# Mutating a minibinder against a Rhodococcus NTF2 family protein

The surface this binder covers combines helices and loops. One target helix presents a valine among mostly polar side chains, a neighbouring stretch adds a small hydrophobic patch, and the surrounding loops expose several prolines. The target is a nuclear transport factor 2 (NTF2) family protein from Rhodococcus, and the binder is a helical miniprotein of 65 residues. All structures and binding effects here are computed, not measured.

Target sequence: MHNNEQAVRALYNAWNVRDLTAWVDAFTPDATWTNVPSGENFTGPEGMEQNYTNWNVPFPDGQVIDITVLSGDDFAVAQFTSSGINKGPMPTANGTVPATNKALAVPFCDVHRLIDGRISATHRYWDNASVIDALGL

Starting binder: MNVEEVLERLRKKFSDIDPKVLELALEAVEAQYEADEELGIEVTEESLEELFKIYSRYFERGYFR

The predicted pose of the binder on its target:
């Protein structure tokens, strides 16, 4: 029996200490990640690296805090605050824009499915209007 | 560590990549170094070079194309 809460908390610890290897290793080889508000989809280790980097580049100091986890035999749902200052460049569909230096502190919810203590699928939810408003976009 | 000297060594070592990608990747590496120092995360020249390679791939695949 795997401790799915512990596995999910370890994922966020990997992010908070900038351990990309541990981040990627938390997932099954064919894992999927969906950022629901943006429609972005990622698959496999390269996809998990790209999802990490998509958040890390604009928010080099980014942290997830106030984590609450609800879990069962094959799932975990994490609620947390995603915080950071937009100090890095932000890629957009029309090019990369300069950092805004504005702060983000927005509630997120990740719904994870797990197989043998590794994450096989994630759906991430947040209020995208709040992110856009916070960054002045 | 003198991050400016590390960034200059990276610029010279990887001078053959797209100049826009090079400059974005260096900017992102510098921003990450500053954040890691504030957070107390250990940084080495080797870790910055690995990060540069990751960020180069990211910007090559990114939205600016």
């Amino acid at each position: 029996m795997h401790n799915n809460e512990q596995a999910v908390r370890a994922l966020y610890n990997a992010w908070n200490v900038r351990d990309l290897t541990a981040w990627v290793d938390a997932f099954t080889p064919d894992a999927t990640w969906t950022n629901v508000p943006s429609g972005e989809n990622f698959t496999g280790p390269e996809g998990m690296e790209q999802n990490y980097t998509n958040w890390n580049v604009p928010f080099p100091d980014g942290q997830v805090i106030d984590i609450t986890v609800l879990s069962g035999d094959d799932f975990a749902v994490a609620q947390f605050t995603s915080s950071g200052i937009n100090k890095g460049p932000m890629p957009t569909a029309n090019g990369t824009v300069p950092a805004t230096n504005k702060a983000l502190a927005v509630p997120f919810c990740d719904v994870h499915r797990l197989i043998d203590g590794r994450i096989s699928a994630t759906h991430r939810y947040w209020d995208n209007a709040s992110v856009i408003d916070a960054l002045g976009l | 560590m003198n991050v400016e000297e590390v960034l200059e060594r990276l610029r010279k070592k990887f001078s053959d990549i797209d100049p826009k990608v090079l400059e974005l990747a260096l900017e992102a590496v510098e921003a990450q170094y500053e954040a890691d120092e504030e957070l107390g995360i250990e940084v080495t020249e080797e870790s910055l070079e690995e990060l540069f390679k990751i960020y180069s791939r990211y910007f090559e695949r990114g939205y600016f194309r």

At the start, the binder's second helix lies against the target's loops, its Ile41 reaches target Val17 and Arg18, and its third helix follows the target from Glu49 to Val57. Each trial mutates the baseline, meaning the best design so far.

## Trial 1: A35D/I41V

The prediction places A35D/I41V far below the baseline. Binder Ala35 originally rests against target Pro60 and Asp61, and binder Ile41 against target Val17 and Arg18. The variant cannot be placed reliably. An aspartate could repel target Asp61, and valine offers less packing surface, but neither effect is isolated.

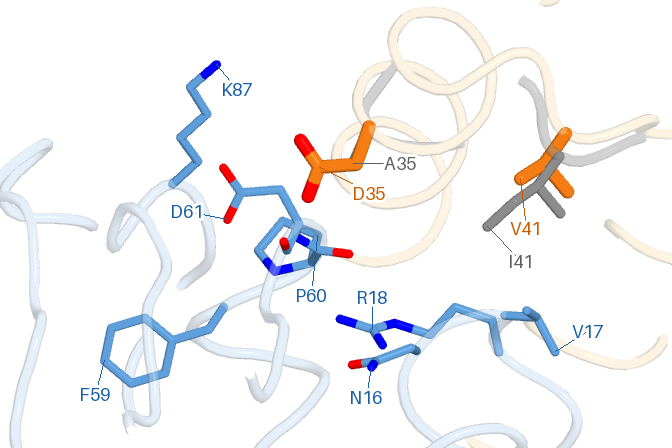
A35D/I41V laid onto the earlier pose, with old side chains gray, new ones orange, and target residues including Val17, Arg18, Pro60 and Asp61 blue. Only one of the repeated predictions is pictured each time, with dashes for its possible hydrogen bonds; the text counts only contacts that most of the models share.

## Trial 2: F64M

For the F64M variant, predicted binding is about the same, so the baseline stays. Binder Phe64 only grazes target Thr92, whereas methionine lies against target Pro91 and Thr96. Binder Tyr63 meanwhile loses Pro91, so gain and loss may cancel.

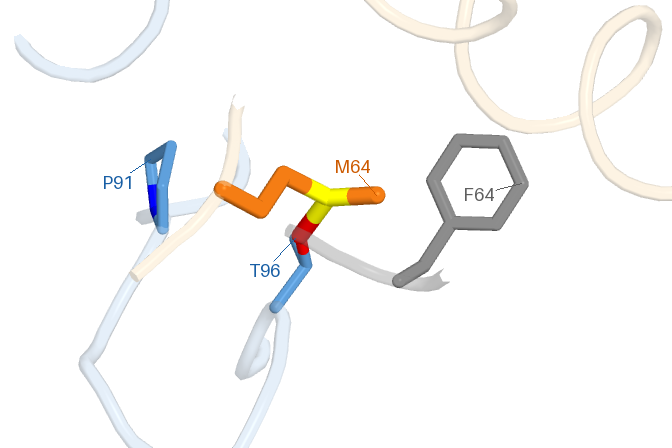
F64M beside target Pro91 and Thr96, with the old binder laid onto the new pose.

## Trial 3: F59L/Y63F

Where F59L/Y63F is made, predicted affinity drops sharply. Binder Phe59 touches target Val57 and Pro89, but leucine meets Pro91 instead. Binder Phe63 keeps target Pro91 while losing tyrosine's hydrogen bond to target Glu40. Binder Tyr58 also loses target Val57 and Pro91, suggesting a wider disturbance that either mutation could cause.

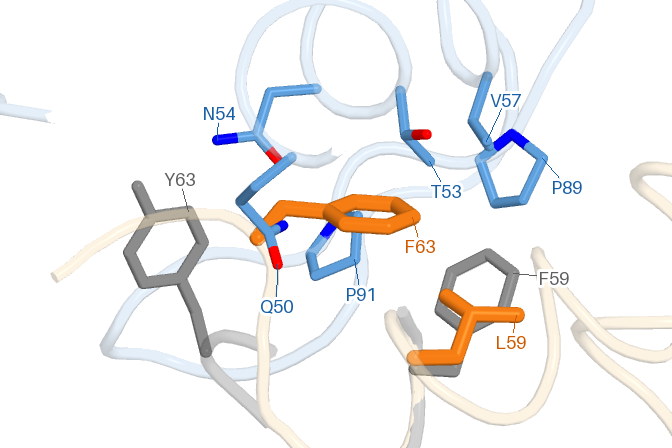
F59L/Y63F near target Val57, Pro89 and Pro91, with the old binder laid onto the new pose.

## Trial 4: G62I

G62I makes the design a stronger predicted binder and is carried forward. Binder Gly62 has no lasting target contact, while isoleucine reaches target Pro91. Binder Tyr63 exchanges Pro91 for a hydrogen bond to the backbone of target Thr96, and binder Leu24 loses target Pro89. The gain could reflect new packing, or a steadier helix once the flexible glycine is gone.

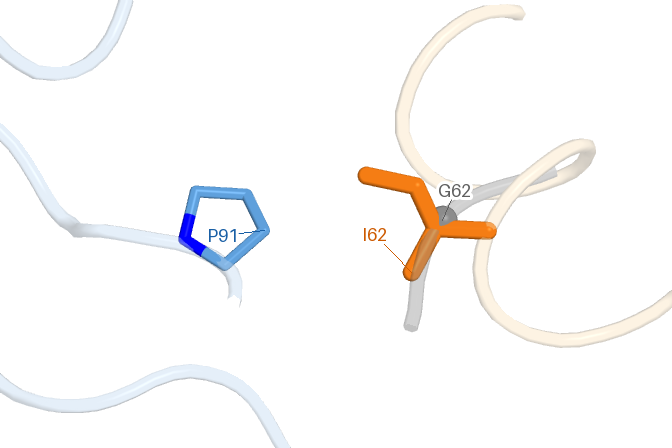
G62I beside target Pro91.

## Trial 5: R61K

With R61K, modelled binding holds steady, and the baseline keeps arginine. Binder Arg61 lies along target Gln50 and hydrogen bonds to it, while lysine only brushes target Glu46 and Gln50. That bond appears dispensable, at least when the positive charge remains.

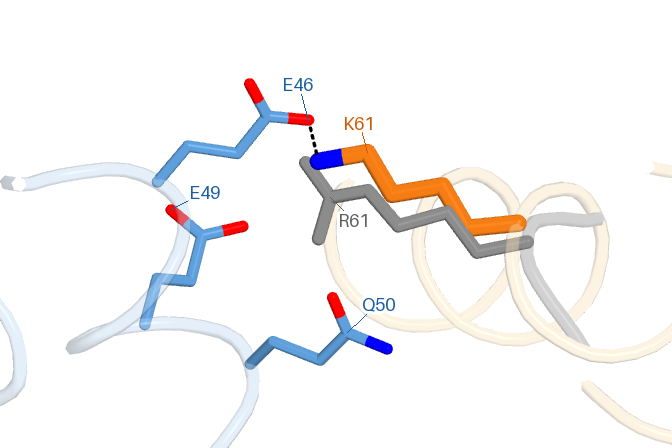
R61K near target Glu46, Glu49 and Gln50.

## Trial 6: R57K/R61K

The computation puts R57K/R61K about level with the baseline, and neither mutation is kept. Binder position 57 loses its salt bridge to target Glu49, while position 61 trades target Gln50 for a salt bridge to Glu46. Binder Tyr63 also stops hydrogen bonding to target Thr96. One charge pair may be compensating for the other.

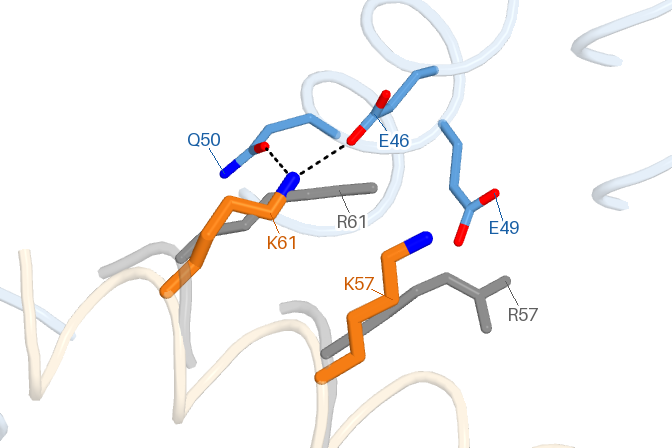
R57K/R61K near target Glu46, Glu49 and Gln50.

## Trial 7: E27K/Y58F

The E27K/Y58F variant is predicted to bind worse. Binder position 27 touches target Pro89 with either charge. Binder Phe58 retains target Thr53, Asn54, Val57 and Pro91, but loses tyrosine's contact with Gln50 and hydrogen bond to Asn54. Binder Phe59 gains target Pro89. The cost could come from the missing hydroxyl, the charge reversal or both.

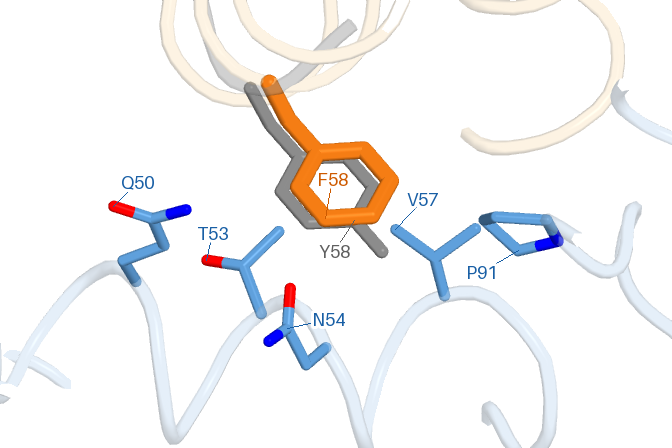
Y58F among target Gln50, Thr53, Asn54, Val57 and Pro91.

## Trial 8: E27I/I54V

With E27I/I54V in place, predicted affinity climbs, and both mutations join the baseline. Binder position 27 still meets target Pro89, and position 54 still meets target Leu20. Isoleucine plausibly suits a nonpolar proline ring better than glutamate does, though its contribution cannot be separated from valine's.

Nearby, binder Tyr55 shifts its packing from target Thr53 to Asn56. The hydrogen bonds from binder Tyr58 to target Asn54 and from binder Arg61 to target Gln50 disappear, so neither seems essential.

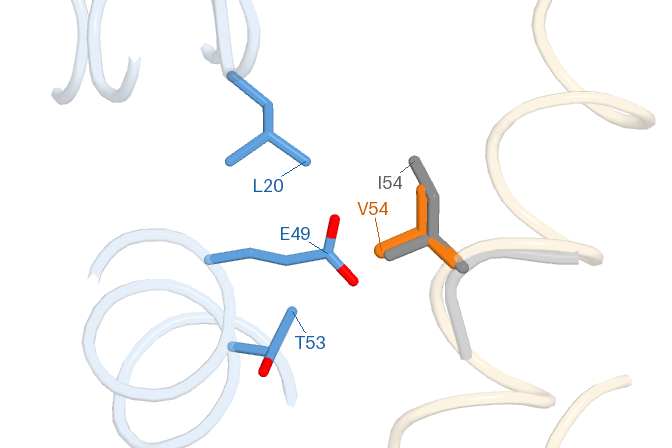
I54V near target Leu20, Glu49 and Thr53.

## Trial 9: A35G/R57V

A35G/R57V leaves a much weaker predicted binder. In the baseline, binder Ala35 sits against target Pro60 and Asp61, and binder Arg57 pairs with target Glu49. No trustworthy arrangement emerges for the variant. Both replacements favor helices less than the originals, and valine cannot form a salt bridge, so folding and contacts may both suffer.

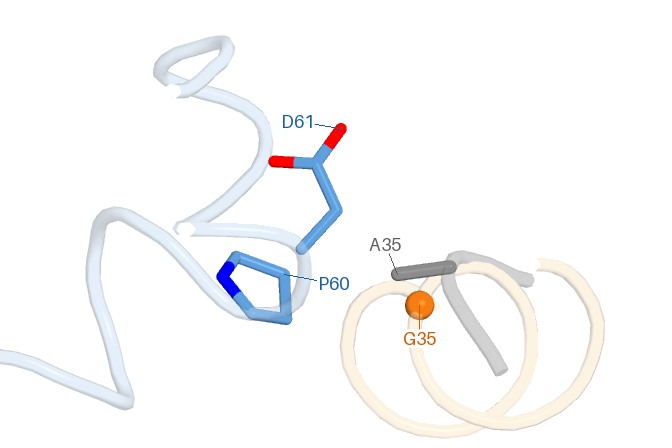
A35G beside target Pro60 and Asp61.

## Trial 10: K20E

With K20E, predicted binding is essentially unchanged, and the baseline stands. Neither side chain at binder position 20 makes a persistent target contact, which probably explains why reversing the charge matters so little.

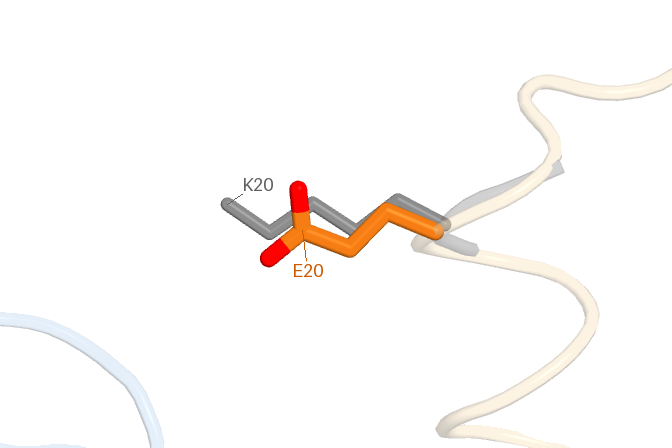
K20E, with no target residue close enough to draw.

## Trial 11: A28S/Y63L

The prediction ranks A28S/Y63L above the baseline, which it replaces. Binder Ala28 rests on target Pro89, whereas serine only skims target Val57 and Pro89. Binder Leu63 gives up tyrosine's hydrogen bonds to target Thr96 and hardly reaches it.

These thinner contacts do not explain the gain. A small repositioning might: binder Leu24 and Ile41 pick up target Pro89 and Arg18 respectively, although binder Tyr58 loses target Pro91.

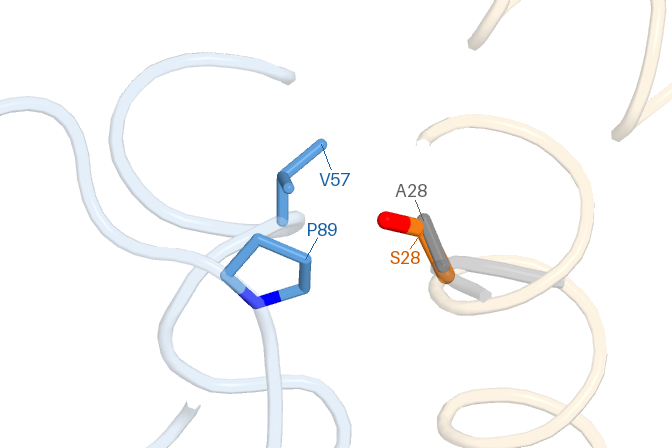
A28S near target Val57 and Pro89.

## Trial 12: V54F/I62N

For V54F/I62N, computed binding is far worse. Binder Phe54 adds target Thr53 to valine's contacts with Leu20 and Glu49, while binder Asn62 leaves target Pro91 to hydrogen bond with Gln50. Binder Tyr58 regains contacts, but binder Ile27 loses target Pro89, binder Tyr55 stops packing against target Asn56, and the binder's Arg57 salt bridge breaks. The bulky ring may displace its neighbours, though asparagine could share the blame.

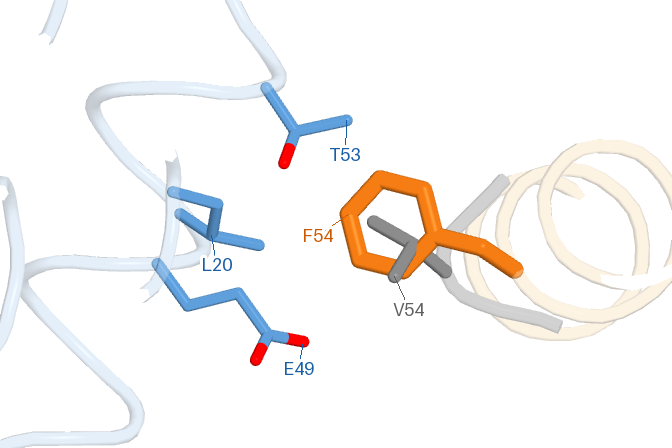
V54F near target Leu20, Glu49 and Thr53.

## Trial 13: R61T

Where R61T is made, expected affinity falls. Binder Arg61 lies against target Gln50, which threonine scarcely reaches. Target Pro91 also passes from binder Ile62 to binder Tyr58, and binder Tyr55 shifts its packing from target Asn56 to Thr53. Since lysine is tolerated here, lost length or lost charge is a plausible cause.

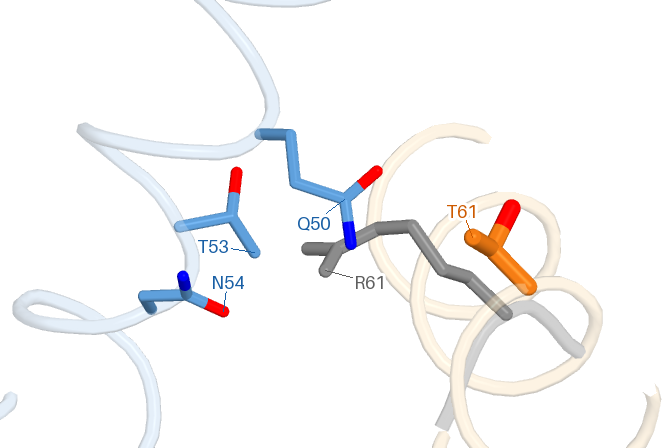
R61T near target Gln50, Thr53 and Asn54.

## Trial 14: A31L

A31L leaves the design a far weaker binder in the prediction. Binder Ala31 lightly touches target Pro60, Lys87 and Gly88, and leucine adds only a glancing contact with Pro89. Binder Leu24, Ile27 and Tyr55 lose their packing against target Thr96, Pro89 and Asn56 respectively. The larger side chain probably props the surfaces apart.

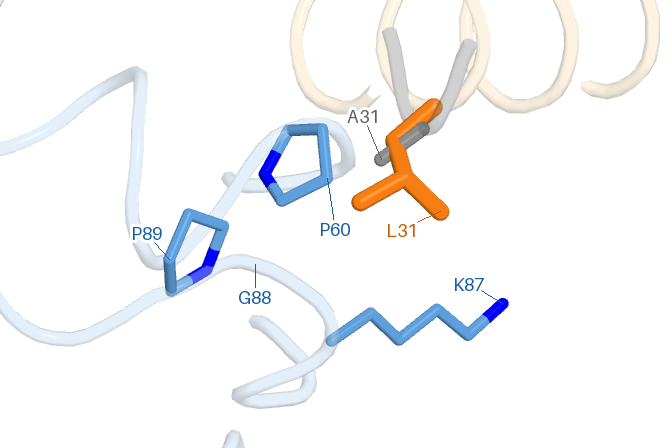
A31L facing target Pro60, Lys87, Gly88 and Pro89.

## Trial 15: I41D/L63Y

With I41D/L63Y, predicted binding weakens greatly. Beforehand, binder Ile41 covers target Val17 and Arg18, and binder Leu63 just reaches target Thr96. The variant's placement is too uncertain to assign contacts. Earlier baselines accommodate Tyr63, so the likelier problem is a charged aspartate beside the target's valine, although this pair cannot prove it.

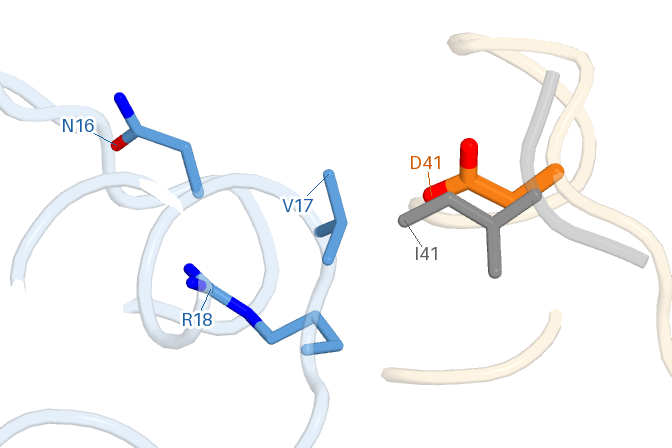
I41D laid onto the earlier pose, near target Asn16, Val17 and Arg18.

## Trial 16: Y58L

The computation places Y58L far below the baseline. Binder Tyr58 spans target Thr53, Asn54 and Val57, while leucine misses Asn54. Binder Phe59 also loses target Pro89, although binder Tyr55 gains target Thr53. A broad, flat ring seems to cover this helix in a way that a branched side chain cannot.

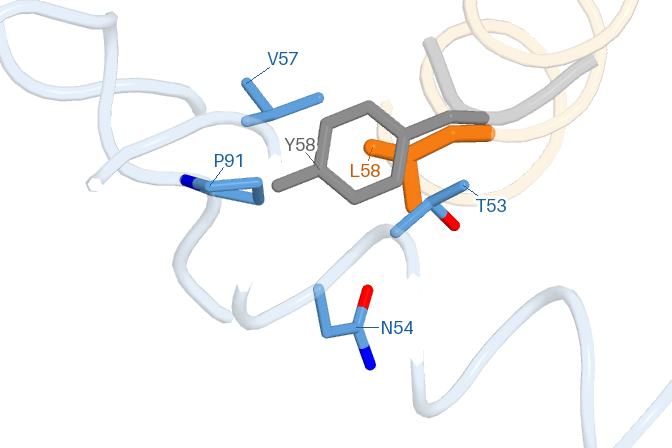
Y58L among target Thr53, Asn54, Val57 and Pro91.

## Trial 17: F59L/R61K

The F59L/R61K variant is modelled as binding far worse. Binder Leu59 again leaves target Val57 and Pro89 for Pro91, and binder Lys61 has only faint contact with target Glu46 and Gln50. Neighbouring contacts rearrange too. R61K alone is neutral on an earlier baseline, and both variants containing F59L fare badly, which points toward the lost phenylalanine.

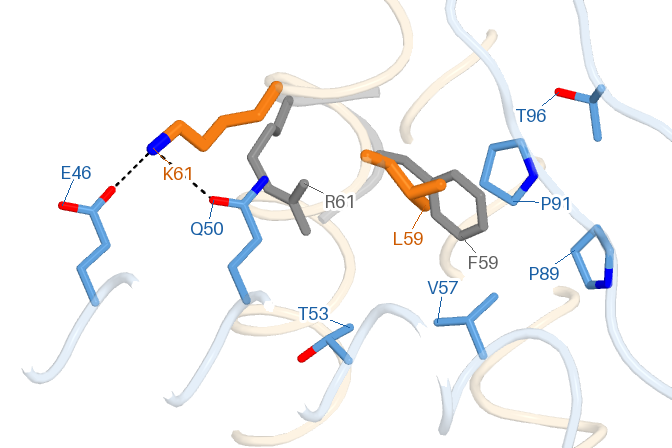
F59L/R61K with target residues including Glu46, Gln50, Val57, Pro89 and Pro91.

## Trial 18: R61M

Where R61M is made, predicted affinity falls steeply. Methionine keeps arginine's packing against target Gln50, and binder Tyr55 loses its packing against target Asn56, a modest change for so large an effect. With lysine tolerated and both uncharged replacements penalized, positive charge near target Glu46 and Glu49 may be what matters.

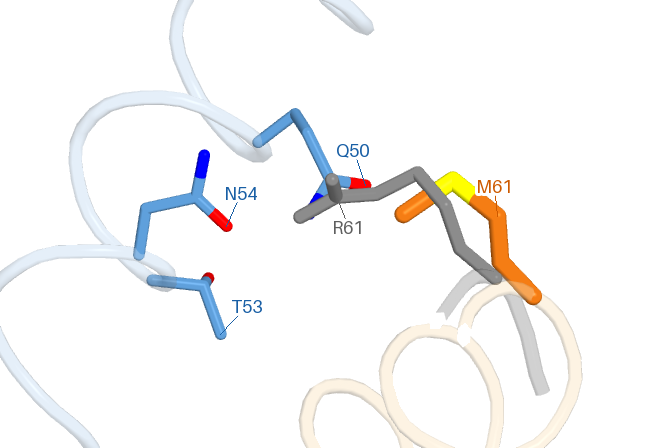
R61M near target Gln50, Thr53 and Asn54.

## Trial 19: I62T

I62T leaves an about equally good predicted binder and is not adopted. Binder Thr62 lacks isoleucine's contact with target Pro91, and binder Leu24 loses target Thr96. The Pro91 contact therefore looks optional here, and the earlier benefit of G62I may owe more to replacing glycine.

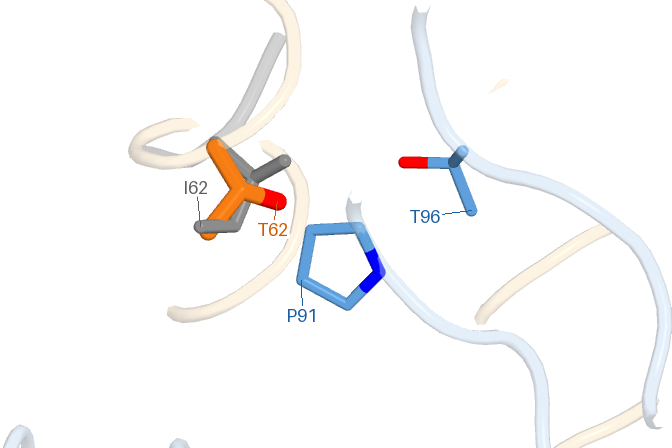
I62T near target Pro91 and Thr96.

## The final design: E27I/A28S/I54V/G62I/Y63L

The best design is the one from trial 11, which includes the mutations from trials 4 and 8. It is predicted to bind far better than the start, with a confidently modelled interface.

Final binder: MNVEEVLERLRKKFSDIDPKVLELALISVEAQYEADEELGIEVTEESLEELFKVYSRYFERILFR

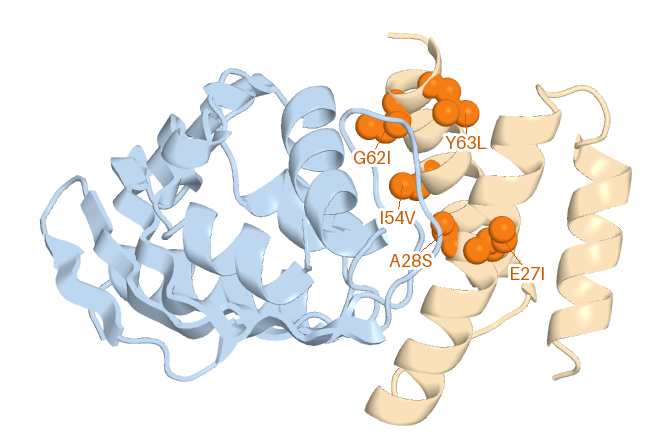
The final complex, with the target pale blue, the binder pale orange and side chains that differ from the start as orange spheres.

## What this target wants from a binder

The predictions favor an aromatic centre. Binder Tyr55, Tyr58 and Phe59 gather around target Val57, with Tyr55 hydrogen bonding to target Asn56 and Phe59 reaching target Pro89. Leucine is a poor substitute at binder position 58, and probably at 59. Binder Gln32 adds hydrogen bonds to target Asn56 and the backbone of Pro60, though neither it nor Tyr55 is tested by mutation.

Around that centre, the favored design uses nonpolar side chains of moderate size: binder Leu24 and Ile27 on target Pro89, binder Ile41 on target Val17 and Arg18, and binder Val54 on target Leu20. It keeps alanine at binder positions 31 and 35, close to the target's loops. Binder position 61 does best with a positive charge, and position 62 accepts isoleucine or threonine.

The predictions argue against bulk at binder position 31 and uncharged residues at 61. Less certainly, because the evidence comes from paired mutations, they also disfavor aspartate at 35 or 41, glycine at 35 and a large ring at 54. Overall they favor preserving a close fit over preserving every hydrogen bond, since several such bonds vanish as predicted binding improves.